Researcher: The starting design is a nanobody against the type 4 pilus major pilin of Serratia marcescens. How does it sit?
Target: MMEAFISGFENVSVDACPKFVSQAGASFFKIVVGSREVKNTEANQDLDMATLANACISNDDGYGGRPITVYFYDK
Starting design: QVQLQESGGGLVQAGGSLRLSCAASGRTSNIESMAWFRQTPGKEREFVAAIDWDGGRELYADSVKGRLTISRGNAKNTVSLQMNVLKPDDTAVYYCAATEREKNNDLLYWGQGTQVTVSS

Modeller: Every structure and binding change here is a computational prediction, not an observation. Numbering is sequential along each chain, with no antibody scheme.

The binder lies against a largely helical surface. Its framework residues Phe37, Phe47 and Trp110 cover target Met49, Ala50 and Ala53, while Leu59 in CDR2 rests on target Val14, Asp15, Pro18, Ala53 and Ile57. In CDR1, Glu32 and Ser33 hydrogen-bond to target Asn54. Salt bridges join binder Glu32, Asp62 and Lys65 to target Arg36, Lys19 and Asp15, respectively.

Researcher: What about Ala97 to Ser with Thr99 to Arg, in CDR3?

Modeller: Ala97 has no steady contact, and Thr99 leans on target Asn54. The variant underperforms badly in silico, with no reliable pose. A long, charged arginine may fit poorly against the helix, but the substitutions cannot be separated.

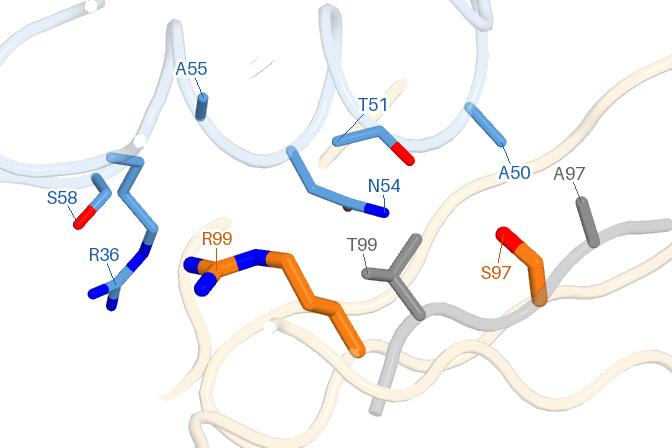
Thr99 to Arg and Ala97 to Ser near target Ala50, Thr51 and Asn54, with old side chains gray, new ones orange and target residues blue. The close-ups each come from a single predicted structure, whose polar contacts are dashed; the text counts only contacts that most of the models share.

Researcher: And Ser33 to Arg with Leu59 to Thr?

Modeller: Ser33 touches target Asn54 and Ile57, and Leu59 covers the patch around target Pro18. The pair is predicted to be strongly deleterious, leaving the docking uncertain. Arginine could crowd the helix, or threonine could cover too little of the patch.

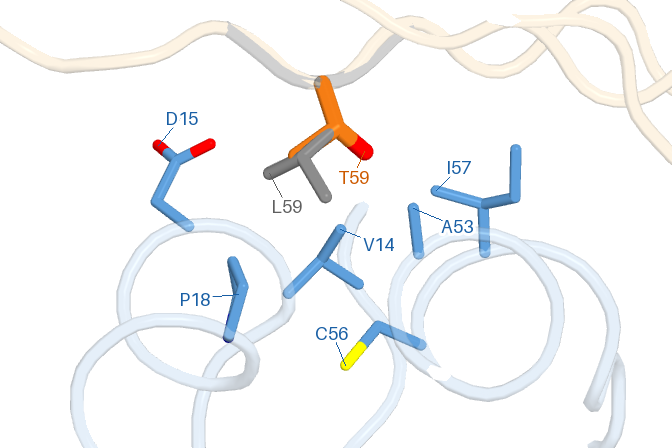
Leu59 to Thr, laid onto the earlier pose, with target Val14, Pro18, Ala53 and Ile57.

Researcher: How does Ala50 to Ile with Leu59 to Gln fare?

Modeller: Binder Ala50 only grazes target Ala53 and Ile57, both of which Leu59 also contacts. This variant underperforms by a wide margin in silico and finds no convincing pose. Added bulk at 50 or a polar amide on a mostly nonpolar patch could be responsible.

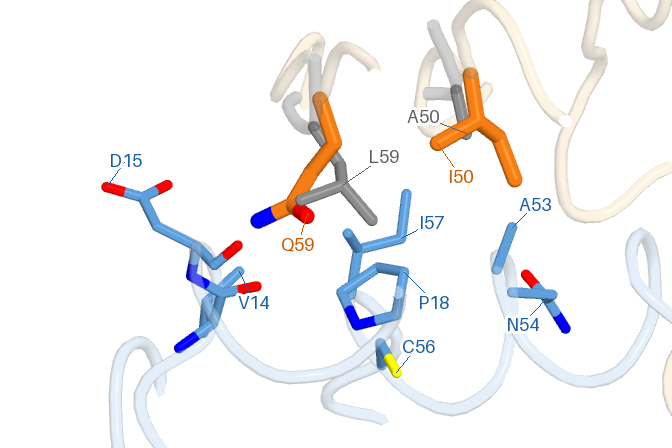
Leu59 to Gln and Ala50 to Ile beside target Pro18, Ala53 and Ile57.

Researcher: What does Glu102 to Val do?

Modeller: This CDR3 glutamate has no lasting contact with the target. The substitution is predicted to be neutral. Valine makes no contact either, and the starting design remains the baseline, the best so far.

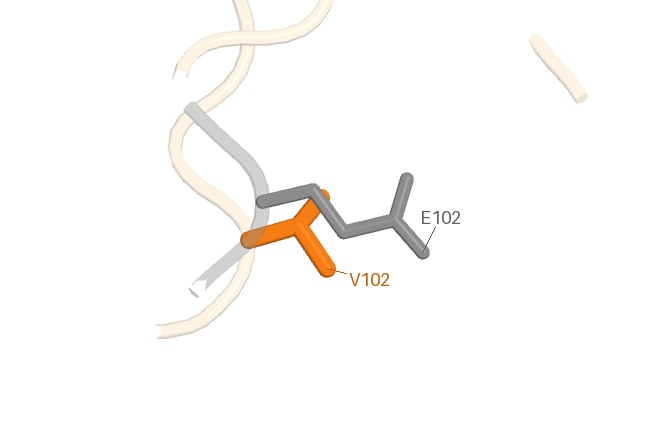
Glu102 to Val, with no target residue close enough to draw.

Researcher: Take Asp54 to Lys with Thr99 to His.

Modeller: Binder Asp54, in CDR2, makes no steady contact, while Thr99 touches target Asn54. The variant outperforms the baseline in silico, and both substitutions carry forward. His99 reaches target Ala50 as well as Asn54, whereas Lys54 stays unengaged. Binder Glu32 now also packs against target Asn54, and binder Arg57 hydrogen-bonds to the backbone of target Ser58. The ring's wider coverage may help, though the charge reversal could contribute too.

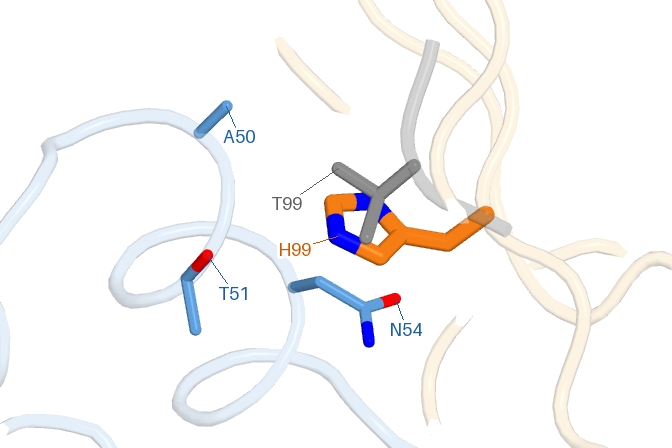
Thr99 to His with target Ala50, Thr51 and Asn54.

Researcher: What about Asp52 to Ile with Arg101 to Glu?

Modeller: Asp52 brushes target Ile57, and Arg101 lies against target Arg36 despite their like charges. The pair is predicted to be highly deleterious, and no dependable pose emerges. Glutamate looks complementary to Arg36 on paper, but any benefit is hidden, and either substitution could be at fault.

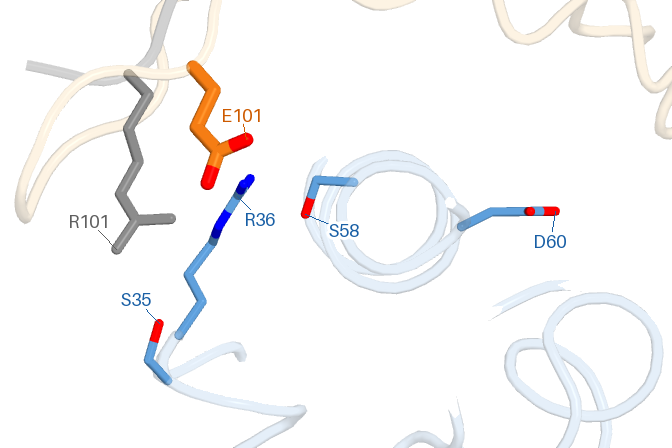
Arg101 to Glu near target Arg36, Ser58 and Asp60.

Researcher: And Ala50 to Tyr alone?

Modeller: The binder's alanine just reaches target Ile57. With tyrosine, the design severely underperforms in silico and has no well-defined placement. There is probably too little room for a ring, so a light contact need not mean an empty cavity.

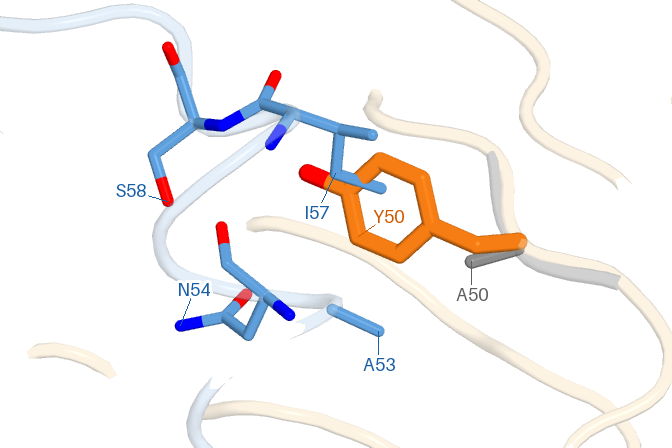
Ala50 to Tyr, laid onto the earlier pose, with target Ala53, Asn54 and Ile57.

Researcher: How about Leu59 to Phe?

Modeller: In this baseline, the leucine sits on target Val14, Pro18, Ala53 and Ile57. Phenylalanine is predicted to be strongly deleterious. Without a trustworthy pose, contacts cannot explain why, but hydrophobicity alone appears insufficient.

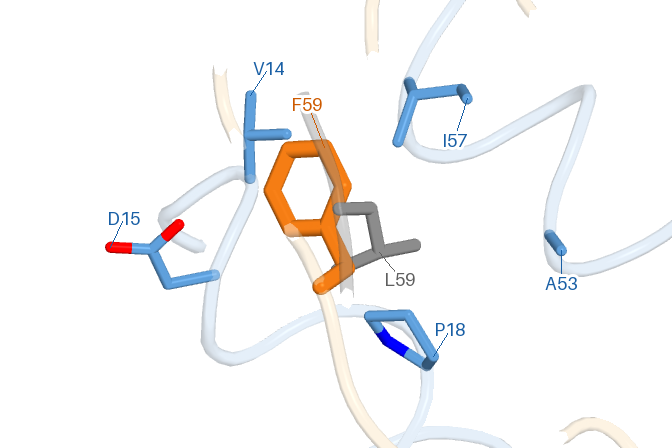
Leu59 to Phe among target Val14, Pro18, Ala53 and Ile57.

Researcher: What happens with Ala50 to Trp plus Leu59 to Val?

Modeller: Both original residues touch target Ile57, the alanine only faintly. The variant heavily underperforms in silico, and its docking is unresolved. Tryptophan plausibly crowds the helix as tyrosine may, though valine's shorter reach could add to the loss.

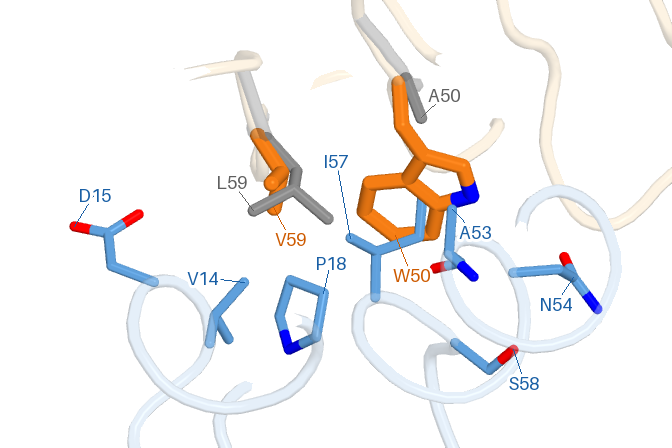
Leu59 to Val and Ala50 to Trp, laid onto the earlier pose, with target Pro18, Ala53 and Ile57.

Researcher: Consider Asp52 to Asn with Arg57 to Val.

Modeller: Asp52 skims target Ile57. Binder Arg57 contacts target Val14 and Ile57 and hydrogen-bonds to the backbone of Ile57 and Ser58. The pair is predicted to be beneficial and joins the baseline.

Asn52 packs against target Ile57 and Tyr63, with hydrogen bonds to Ser58 and the Gly62 backbone. Val57 nestles against target Ile57, Gly64 and Gly65, and binder Lys54 now meets target Gly62 and Tyr63. Binder Glu32 shifts its packing from target Asn54 to Ser58. CDR2 seems to settle onto this glycine-rich loop, whose backbone carbonyls can accept hydrogen bonds from an amide but not from a charged aspartate.

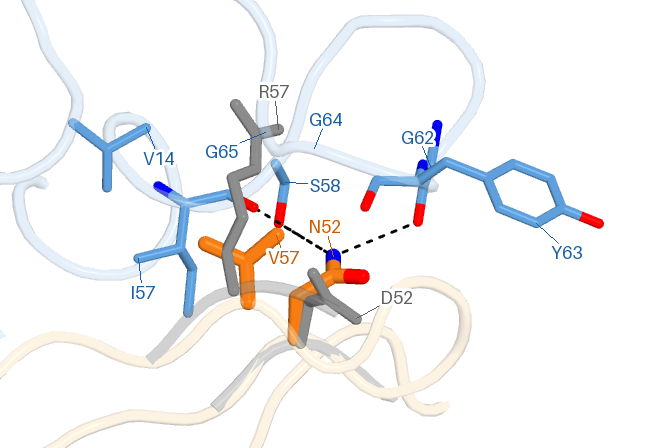
Arg57 to Val and Asp52 to Asn with target Ile57, Ser58 and Gly62 through Gly65.

Researcher: And Glu32 to Asn with Asp106 to Ser?

Modeller: Glu32 forms a salt bridge with target Arg36 and contacts Asn54 and Ser58, while Asp106 scarcely reaches Arg36. This variant underperforms in silico. Asn32 keeps only the hydrogen bond to target Asn54, and Ser106 grazes target Arg36 and Asn54. Binder His99 gains a bond to the backbone of target Ala50, which probably cannot offset the missing salt bridge.

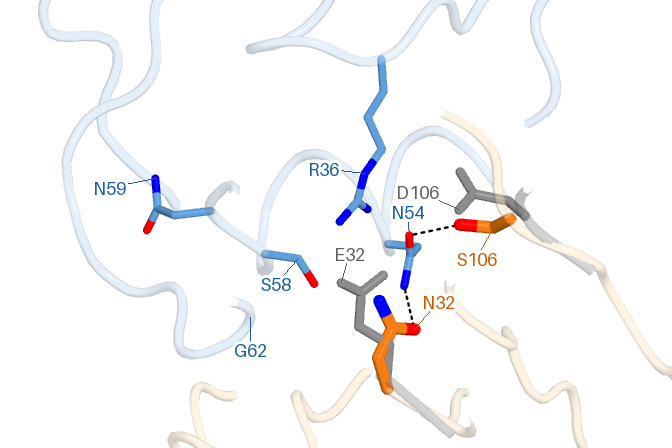
Glu32 to Asn and Asp106 to Ser near target Arg36, Asn54 and Ser58.

Researcher: What does Leu59 to Tyr give?

Modeller: Leucine now rests on target Pro18, Ala53 and Ile57. The substitution is predicted to be neutral and is not kept. Tyrosine moves over to target Asp15, Pro18 and Met49. Binder His99 gains a backbone hydrogen bond to target Ala50, while binder Trp110 loses touch with that residue, so gains and losses may cancel.

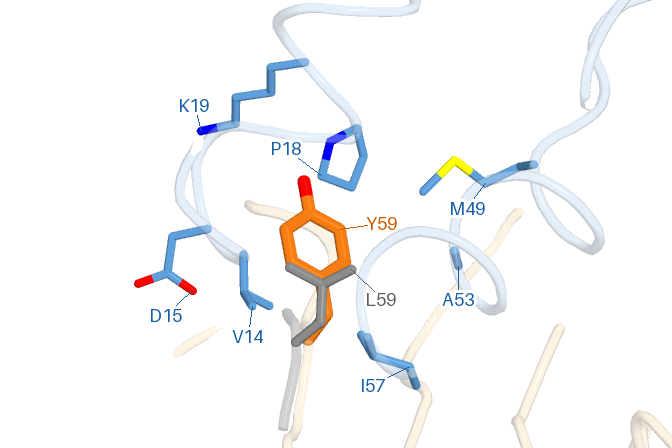
Leu59 to Tyr with target Asp15, Pro18, Met49 and Ile57.

Researcher: And Leu59 to Phe on this baseline?

Modeller: It replaces the same leucine contacts with target Pro18, Ala53 and Ile57. The result is predicted to be sharply deleterious. Phenylalanine touches only target Asp15 and Pro18, leaving Ala53 and Ile57 without reaching Met49 as tyrosine does. That may matter, but the contacts do not fully explain so large a gap between similar rings.

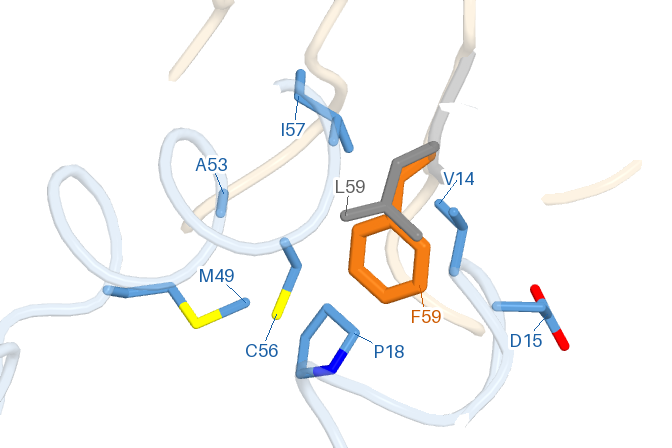
Leu59 to Phe with target Asp15, Pro18, Ala53 and Ile57.

Researcher: What about Ser33 to Trp with His99 to Tyr?

Modeller: Both original residues meet target Asn54, serine through a hydrogen bond. In silico, the variant underperforms drastically and yields no credible pose. The larger rings may overfill the space around Asn54, though neither is assessed alone.

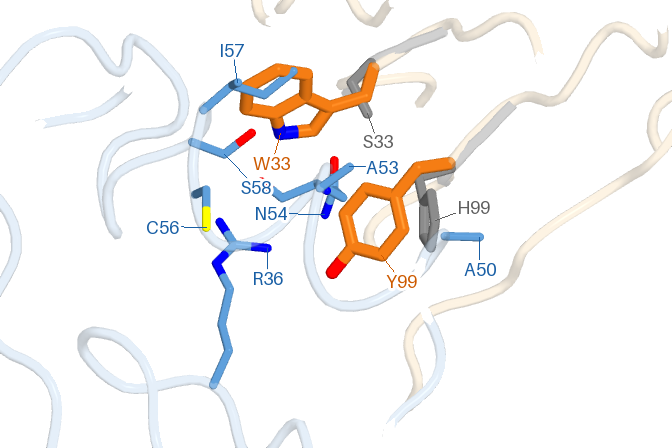
His99 to Tyr and Ser33 to Trp, laid onto the earlier pose, with target Ala50, Asn54 and Ile57.

Researcher: How does Glu58 to Thr compare?

Modeller: Binder Glu58 has no stable partner on the target. The change is predicted to make little difference and is left out. Threonine brushes target Val14, Asp15 and Ile57, while binder Lys54 loses target Gly62 and binder Arg101 stops packing against target Arg36. These contacts seem marginal or mutually offsetting.

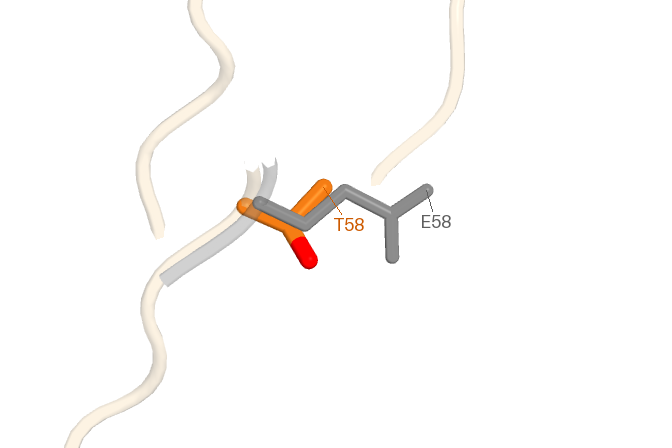
Glu58 to Thr, with no target residue near enough to be shown.

Researcher: And Ile51 to Leu with Asp106 to Gly?

Modeller: Ile51 lightly touches target Ile57, as Asp106 does target Arg36. The pair is predicted to be neutral, so the baseline stands. Leucine keeps the faint contact and glycine makes none. Binder Arg101 trades its packing against target Arg36 for a hydrogen bond to the backbone of target Asp60. Asp106 appears dispensable, which points toward Glu32 in their earlier joint loss.

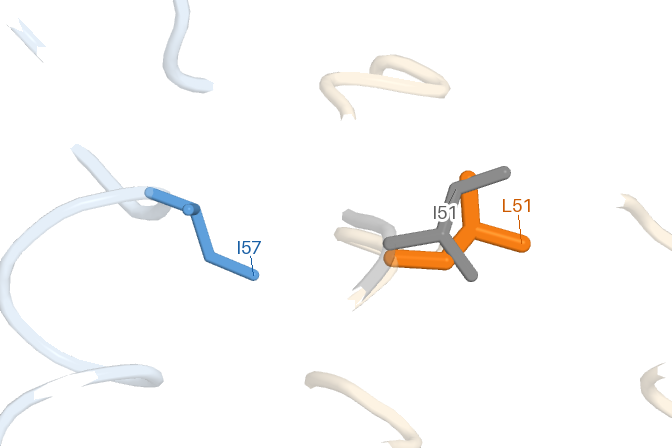
Ile51 to Leu beside target Ile57.

Researcher: Take Glu32 to Tyr with Leu108 to Gln.

Modeller: Glu32 engages target Arg36, Asn54 and Ser58, and Leu108 in CDR3 lies on target Ala50. The variant underperforms the baseline in silico. Gln108 hydrogen-bonds to target Asp48 and Thr51, but Tyr32 merely packs against target Asn54 and Ser58. Binder Asn52, Val57 and Arg101 also lose interactions with target Ser58, Ile57 and Arg36, respectively. Giving up the salt bridge is again a likely cost.

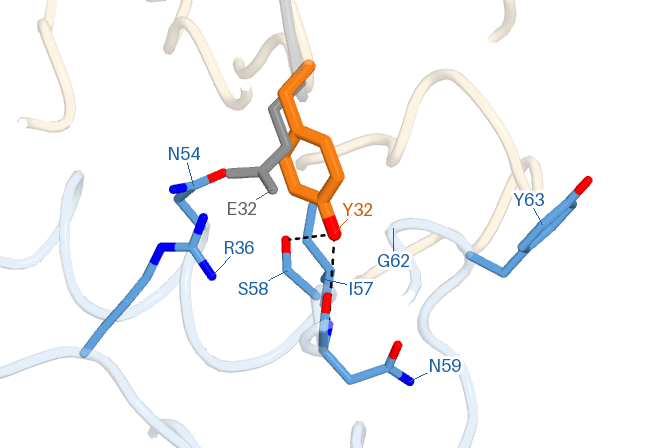
Glu32 to Tyr near target Arg36, Asn54 and Ser58.

Researcher: What about Leu108 to Asn alone?

Modeller: Leucine offers only its nonpolar contact with target Ala50. Asparagine outperforms it in silico and enters the baseline. It retains that contact and hydrogen-bonds to target Asp48 and Thr51. Binder His99 and Asp106 now touch target Thr51, and binder Glu32 regains packing against target Asn54, although binder Phe47 loses target Met49. A short amide seems to satisfy the polar groups at the start of this helix while staying close to it.

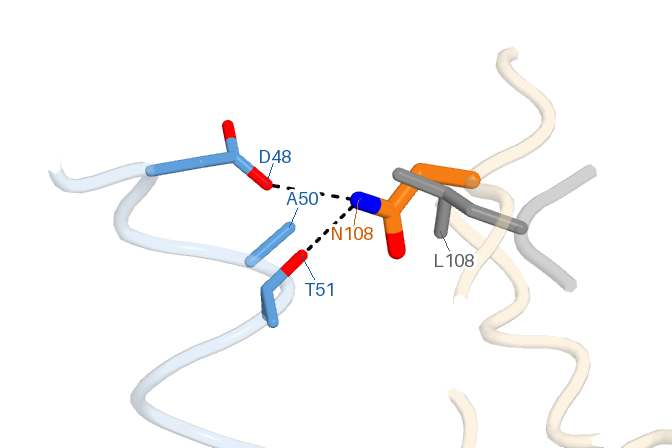
Leu108 to Asn with target Asp48, Ala50 and Thr51.

Researcher: And Val57 back to Arg?

Modeller: Valine lies against target Ile57, Gly64 and Gly65. The reversal is predicted to be strongly deleterious. Arginine contacts target Val14, Ile57 and Gly64 and hydrogen-bonds to the backbone of Ser58 and Tyr63. However, binder Asn52 loses its bond to target Gly62, and binder Glu32 no longer packs against target Asn54 and Ser58. The long side chain apparently unsettles its neighbours, suggesting that valine matters in its own right.

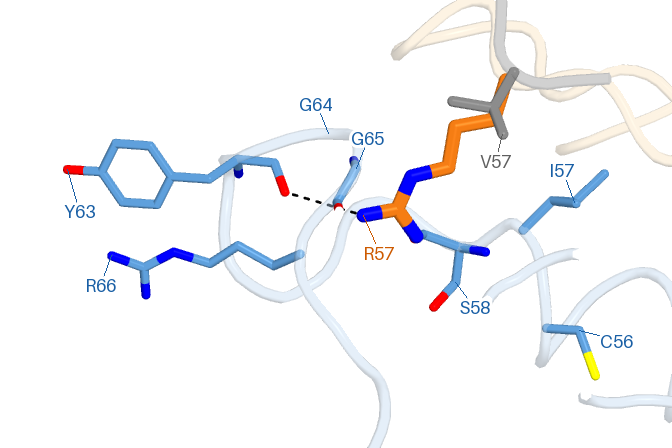
Val57 to Arg with target Ile57, Ser58, Tyr63 and Gly64.

Researcher: Which design comes out best overall?

Modeller: The one combining Asp52 to Asn, Asp54 to Lys, Arg57 to Val, Thr99 to His and Leu108 to Asn. It far outperforms the start in silico, with a confidently predicted interface.
Final design: QVQLQESGGGLVQAGGSLRLSCAASGRTSNIESMAWFRQTPGKEREFVAAINWKGGVELYADSVKGRLTISRGNAKNTVSLQMNVLKPDDTAVYYCAAHEREKNNDLNYWGQGTQVTVSS

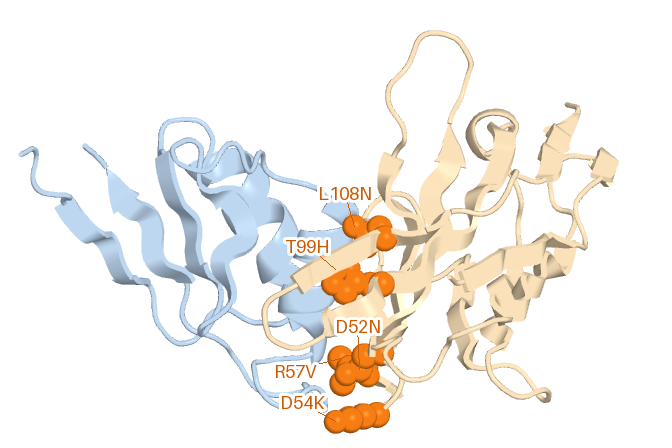
The whole final complex, with the target pale blue, the binder pale orange and the substituted side chains as orange spheres.

Researcher: What does this target want from a binder?

Modeller: The predictions favor close packing on its helices, with polar partners around them. Binder Phe37, Phe47 and Trp110 cover the surface around target Ala50 and Ala53, and Leu59 spans target Pro18 to Ile57. Around target Asn54, they favor an acidic Glu32 that also reaches target Arg36, a small Ser33 and His99. Binder Asp62 pairs with target Lys19, though it is never varied.

The target's glycine-rich loop appears to suit a compact, nonpolar Val57 beside a hydrogen-bonding Asn52, with Lys54 alongside. Target Asp48 and Thr51 suit a short amide at binder position 108.

The predictions argue against bulk at binder position 50, arginine at 57 and phenylalanine at 59, although tyrosine is tolerated there. Removing the acid at 32 and placing arginine or large aromatics at 33 or 99 also look unfavorable, on the weaker evidence of paired substitutions. The changes at binder positions 51, 58, 102 and 106 offer no predicted gain.